# Mutational analysis of a minibinder against holo-[acyl-carrier-protein] synthase

The target was holo-[acyl-carrier-protein] synthase from the Parcubacteria group.

Target sequence: MGKSLQIAGIGIDVVEIADVEDARFKKRFAEYFLMPKEILLIPKGSKRAAFLASRFAVKEAVIKAFPKKLKPHDFIIEKKDVRPCISFSSKEYGRRYTVHISLSHTKHIAVAIAIVIQNGV

Starting binder sequence: SRFFSFALRGNISEEGLEKIERAMDRVLEEIFEKFPDDEEEEKGDGKGKEERRKRREELYNEIEELLDRFLEEIKRLVNQ

The two are predicted to dock like this:
Amino acid sequence: MGKSLQIAGIGIDVVEIADVEDARFKKRFAEYFLMPKEILLIPKGSKRAAFLASRFAVKEAVIKAFPKKLKPHDFIIEKKDVRPCISFSSKEYGRRYTVHISLSHTKHIAVAIAIVIQNGV
Amino acid sequence: SRFFSFALRGNISEEGLEKIERAMDRVLEEIFEKFPDDEEEEKGDGKGKEERRKRREELYNEIEELLDRFLEEIKRLVNQ
């Protein structure tokens, strides 16, 4: 009931959607940041850039917040209702850490905030 | 991309974590409300380029101010 939680880190990222519309955001760049399961979710057409910008913002915010070295392919972004959450490839990380994420975007930018909580023992 | 990271560590109660989650959502809602959401700059013929640059700089300045307030709130909640 009165247990204490430990913040392990905080990360924030802002991504301009126009930068994602740039040709430099090619297929190989998406494959670098997203796992195959995530690539299957990329929408076609006009929603592609906002989707990628949002996923990139979340990935970067989580990586910055994490207390250890973390690579984009070490976790998957999942969506529960409108709030993103993550699943680690490592079962150890999944047991030790809980990540709280807030994400929003407009036509122009995506912003993500991630806070990593270290679970008790 | 524009990014920030902070080496903030410490203990927080479950009640404090709920307050932090609400603060995270509030910051993003404020950013969303302040960002230009409209089409008038989308169809610029080049004359709006300088105006878009100024508006973008203003947006980033407002984001930084909001994040500073957010971090101050987090610091107050840590180790309570």

All structures and binding effects described here were predicted computationally, and none was measured.

## 1. S5D, I63P and V78A

Predicted affinity decreased after S5D, I63P and V78A, so the starting sequence remained the working design. None of the original side chains had much contact with the target, yet binder Phe4 lost its backbone hydrogen bond and side-chain contact with target Ile12, and binder Phe3 left target Asp13. Proline may have distorted the second helix, or Asp5 unsettled the first strand.

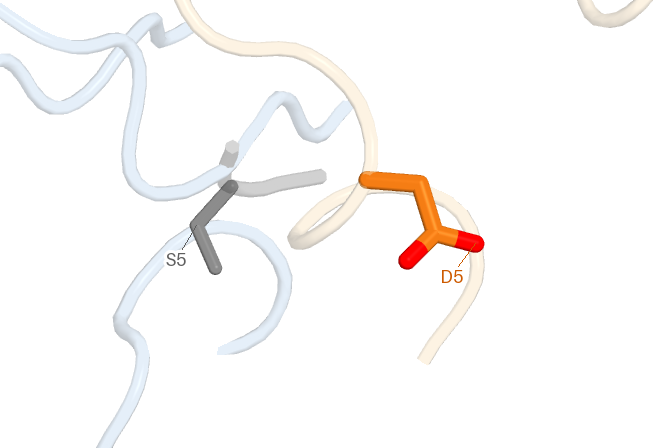
S5D, with the old binder overlaid on the new pose (old side chain gray, new orange); target residues, blue in later close-ups, are too distant to appear. These views use one predicted model apiece and draw its polar contacts as dashes; a bond that most other predictions lack is treated as absent in the text.

## 2. F3G and L67F

F3G and L67F were predicted to make the binder more potent than the working design, and both were carried forward. Gly3 gave up the phenylalanine's packing against target Asp13 and Lys64, polar partners poorly suited to a hydrophobic ring. Phe67 reached target Ile10 as well as Ile12, while binder Ile20 and Leu71 gained contacts with target Ile115 and Ile10, respectively. Fuller burial of these isoleucines plausibly explained the gain.

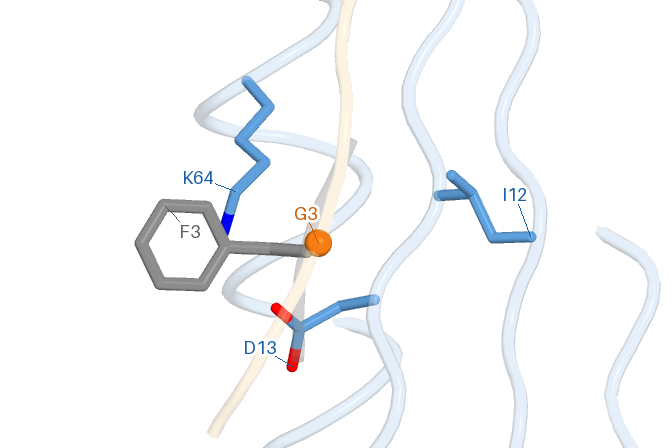
F3G beside target Ile12, Asp13 and Lys64.

## 3. L28F and F67Y

For L28F with F67Y, the model indicated impaired binding. Phe28 kept the leucine's partners, target Ser102 to Ser104, Val111 and Ile113, but nearby binder Asp25 lost its hydrogen bond to target Ser102. Tyr67 no longer reached target Ile10. Either a ring crowding the first helix or a hydroxyl among isoleucines could have been responsible.

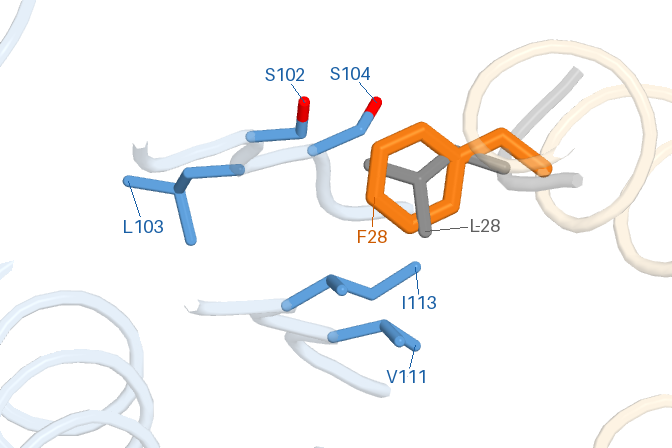
L28F against target Ser102 to Ser104, Val111 and Ile113.

## 4. F6S, L17M and V27L

The variant combining F6S, L17M and V27L was predicted to be affinity-enhancing and became the working design. Ser6 preserved the backbone hydrogen bond to target Ile10, which required no ring. Met17 stayed against target His100 and Ile117 but left Leu5, and Leu27 still met target Ile113. Binder Arg9 gained contact with target Ala8, but other packing was lost, leaving the improvement largely unexplained.

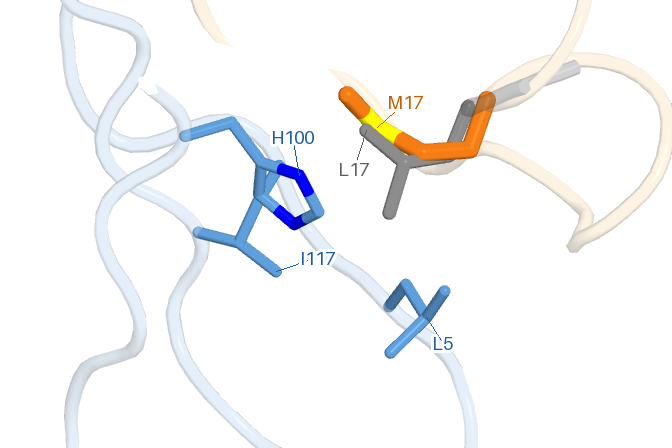
L17M near target Leu5, His100 and Ile117.

## 5. L8F and M17L

With L8F and M17L, the binder was expected to bind about as strongly as the working design, which was retained. Phe8 met target Ile7 as leucine had, and Leu17 still touched target His100 and Ile117. Either flexible methionine or branched leucine therefore seemed adequate at position 17.

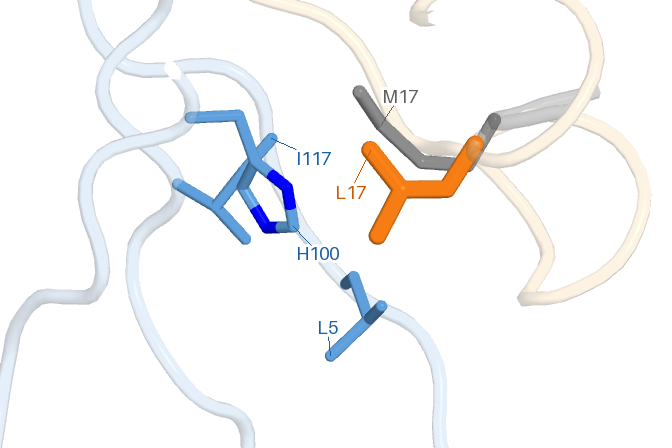
M17L near target Leu5, His100 and Ile117.

## 6. S6I, R9I and D37W

Against the working design, the S6I, R9I and D37W variant lost on predicted affinity. Ile6 kept the backbone bond to target Ile10, but Ile9 could not replace the arginine's hydrogen bond to the backbone of target Ala8. Trp37 exchanged hydrogen bonds with target Lys107 and His108 for packing against His108 and Ile109. Hydrophobic bulk apparently compensated poorly for these polar links.

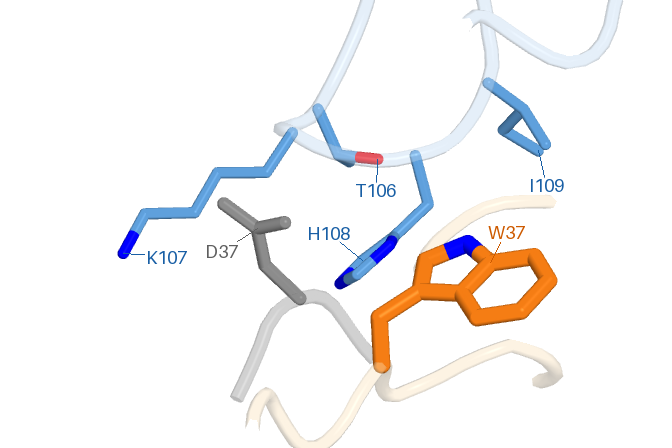
D37W beside target Thr106 to Ile109.

## 7. L27Y and L28F

Computed affinity fell sharply following L27Y and L28F. Tyr27 added target Ile12 to its contact with Ile113, and Phe28 kept the leucine's partners. However, binder Met24 lost target Ile101, and binder Leu8 shifted from target Ile7 to Ile10. Adjacent rings may have prevented the helix from seating closely, although the contacts hardly explained so large a loss.

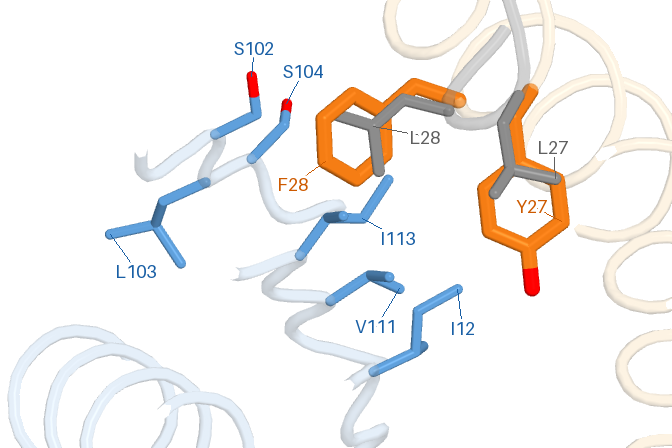
L27Y and L28F facing target Ile12, Ser102 to Ser104, Val111 and Ile113.

## 8. S1Y, F4Y and I12L

S1Y, F4Y and I12L appeared, in the model, to make the binder less potent. Tyr1 reached target Phe56 and Glu60 but sacrificed the serine's hydrogen bond to target Asp13, one possible cause. Tyr4 behaved like phenylalanine. Binder Leu12 kept its backbone bond to target Leu5, while its side chain moved from that residue to target Ile7.

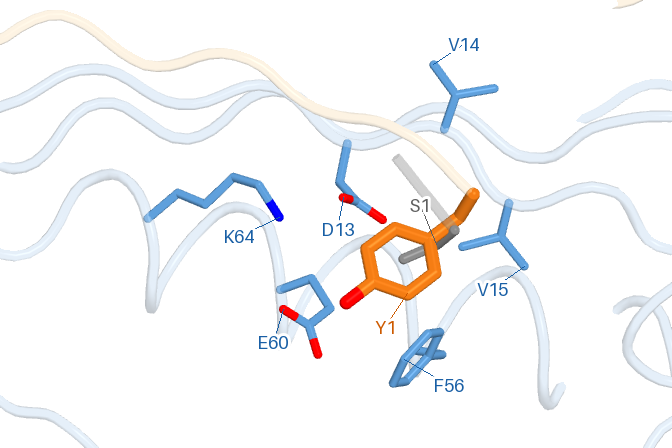
S1Y near target Asp13, Val15, Phe56 and Glu60.

## 9. S1N, R9N and F70A

The prediction for S1N, R9N and F70A was severely impaired binding. Asn1 lost the serine's contacts with target Asp13 and Val15, and Asn9 lost the arginine's bond to target Ala8. Phe70 had only grazed the target, but its truncation coincided with binder Leu71 leaving target Ile10, suggesting that the ring supported neighboring residues.

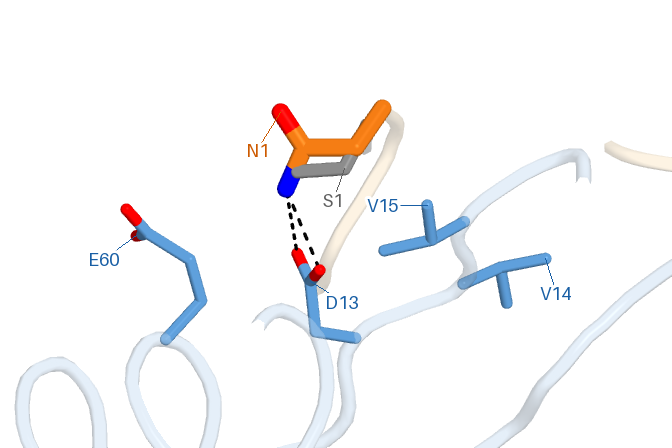
S1N near target Asp13, Val14, Val15 and Glu60.

## 10. F32V and V78M

F32V with V78M was classed as affinity-enhancing in the predictions, and both entered the working design. Val32 retained target Ser104 to Thr106 while releasing Ile109 and Val111. The longer Met78 rested against target Ile7, which valine had scarcely reached. Binder Phe35 gained a backbone hydrogen bond to target Thr106, and binder Glu14 and Met24 met target Leu5 and His100, respectively. The smaller residue 32 may have let the helix settle.

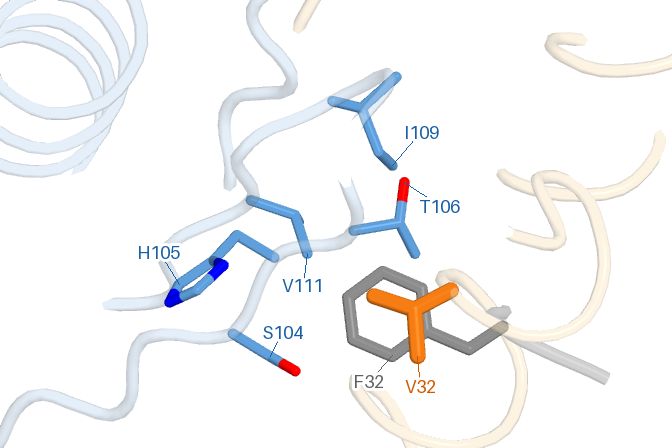
F32V beside target Ser104 to Thr106, Ile109 and Val111.

## 11. F35Y and L59F

Given F35Y and L59F, the binder was predicted to bind about as strongly as before, and neither was kept. Tyr35 formed a hydrogen bond with target Glu16 but lost the backbone bond to target Thr106, and binder Pro36 lost its own to target His108. Phe59 only brushed target Val14 and Ile109. Gains and losses seemed to cancel.

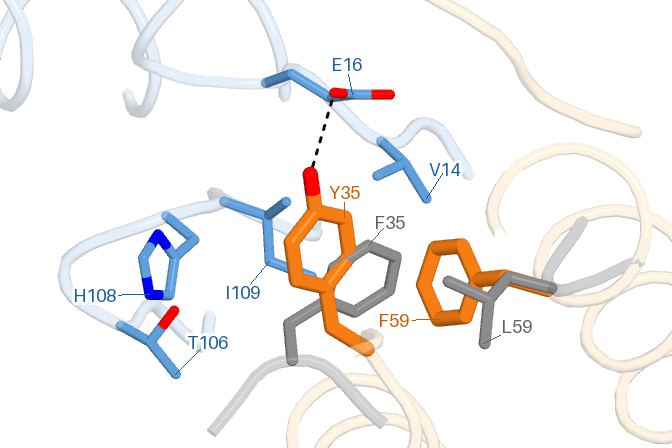
F35Y and L59F near target Val14, Glu16, Thr106, His108 and Ile109.

## 12. I31V and V32F

The I31V and V32F variant trailed the working design in modelled affinity. The shorter Val31 largely withdrew from target Val111. Phe32 recovered target Ile109 and Val111, but the contacts gained by binder Glu14, Met24 and Phe35 in trial 10 disappeared. This supported a preference for valine at position 32, although I31V may have contributed.

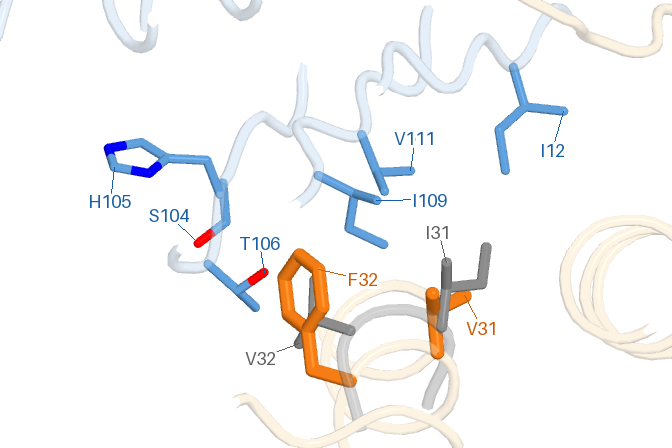
I31V and V32F near target Ser104 to Thr106, Ile109 and Val111.

## 13. L28F and F70W

Predicted affinity dropped steeply after L28F and F70W. Trp70 added target Ile10 and Ile115 to its contact with Ile113, but Phe28 lost target Leu103, and binder Met24 left target His100, Ile101 and Ile115. The larger rings probably displaced the first helix. Every variant containing Phe28 had fared worse, though it was never tested alone.

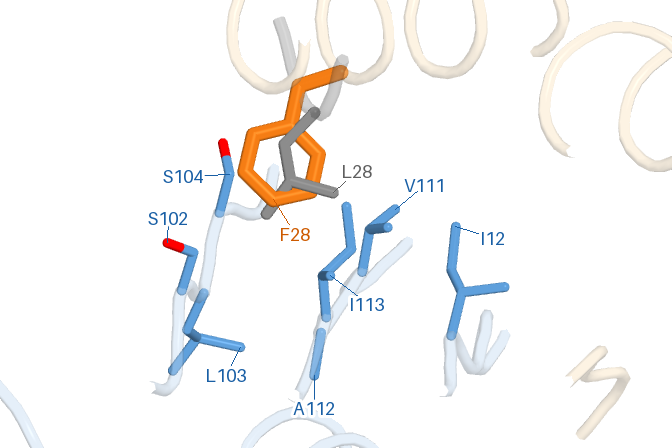
L28F facing target Ser102 to Ser104 and Val111 to Ile113.

## 14. L8F and D25Q

L8F and D25Q were expected to leave the binder less potent. Phe8 gained firmer contact with target Ile10, whereas neutral Gln25 lost both the salt bridge to target Arg83 and the hydrogen bond to target Ser102. Because L8F had been tolerated in trial 5, removal of the carboxylate was the likelier cause.

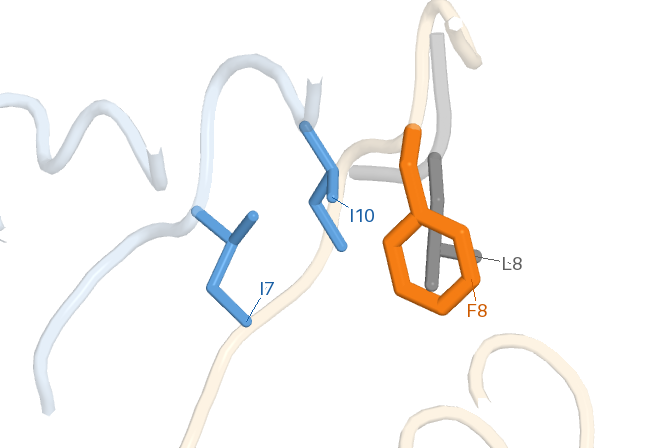
L8F beside target Ile7 and Ile10.

## 15. E14D and L28R

For E14D with L28R, the model returned essentially unaltered binding, and the working design stood. The shorter Asp14 almost lost target Leu5. Arg28 gave up target Ile113 but formed hydrogen bonds with target Ser102 and Ser104. Flexibility and polar compensation may explain why arginine seemed tolerable where rigid phenylalanine had not.

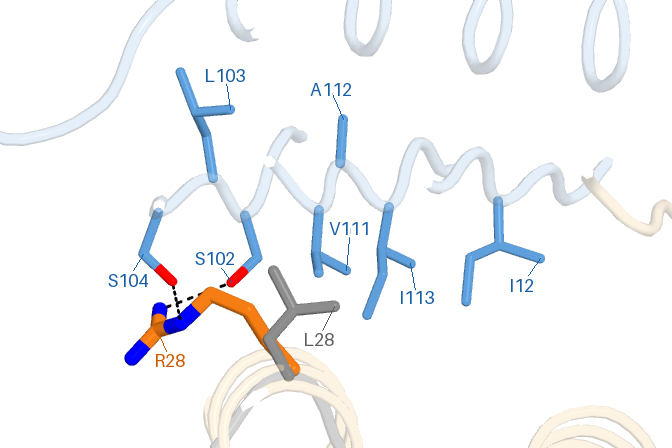
L28R facing target Ser102 to Ser104 and Val111 to Ile113.

## 16. L8M and I12F

The variant carrying L8M and I12F was computed to be affinity-lowering. Met8, like leucine, only skimmed the target. Binder Phe12 kept the isoleucine's contacts with target Leu5 and Ile7 and added Ile117, but binder Met78 lost target Ile7, perhaps crowded out by the ring.

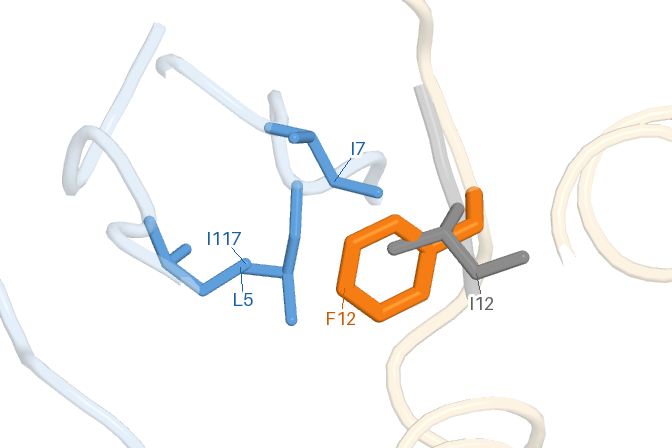
I12F among target Leu5, Ile7 and Ile117.

## Final design and requirements of the target

The best design came from trial 10. It carried F3G, F6S, L17M, V27L, F32V, L67F and V78M, and was predicted to bind far better than the starting sequence, with a confidently modelled interface.

Final binder sequence: SRGFSSALRGNISEEGMEKIERAMDRLLEEIVEKFPDDEEEEKGDGKGKEERRKRREELYNEIEELFDRFLEEIKRLMNQ

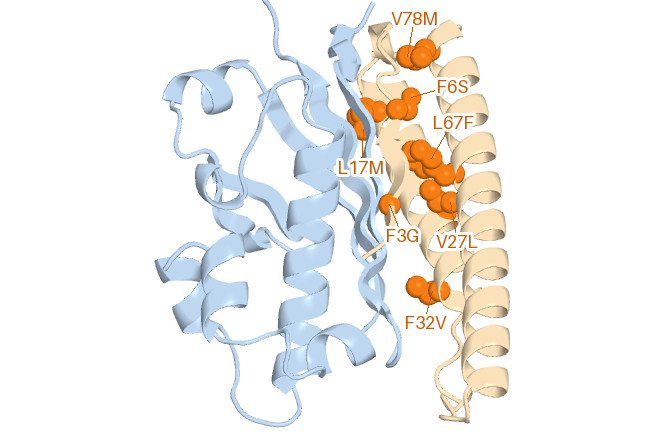
The final complex, with the target pale blue, the binder pale orange and the changed side chains as orange spheres.

The predictions favored backbone pairing of binder residues 2, 4, 6, 10 and 12 along the target strand from Leu5 to Val14, with small residues sufficing at binder positions 3 and 6. On the first helix, aliphatic side chains at 17, 24, 28 and 31 covered the target surface around His100 to Ser104, Val111, Ile113, Ile115 and Ile117, with compact valine preferred at 32. On the second, Phe67, Phe70, Leu71 and Met78 covered target Ile7, Ile10, Ile12 and Ile113.

Polar anchors also appeared valuable: binder Asp25 with target Arg83 and Ser102, Ser1 with target Asp13, Arg9 with target Ala8, and Asp37 with target Lys107. Binder Arg56 and Tyr60 engaged target Glu16 but were never varied. With the caveat that mutations were always tested in combination, the predictions argued against removing these anchors, placing rings at binder positions 12, 27, 28 or 32, shrinking or enlarging Phe70, and introducing proline into the second helix.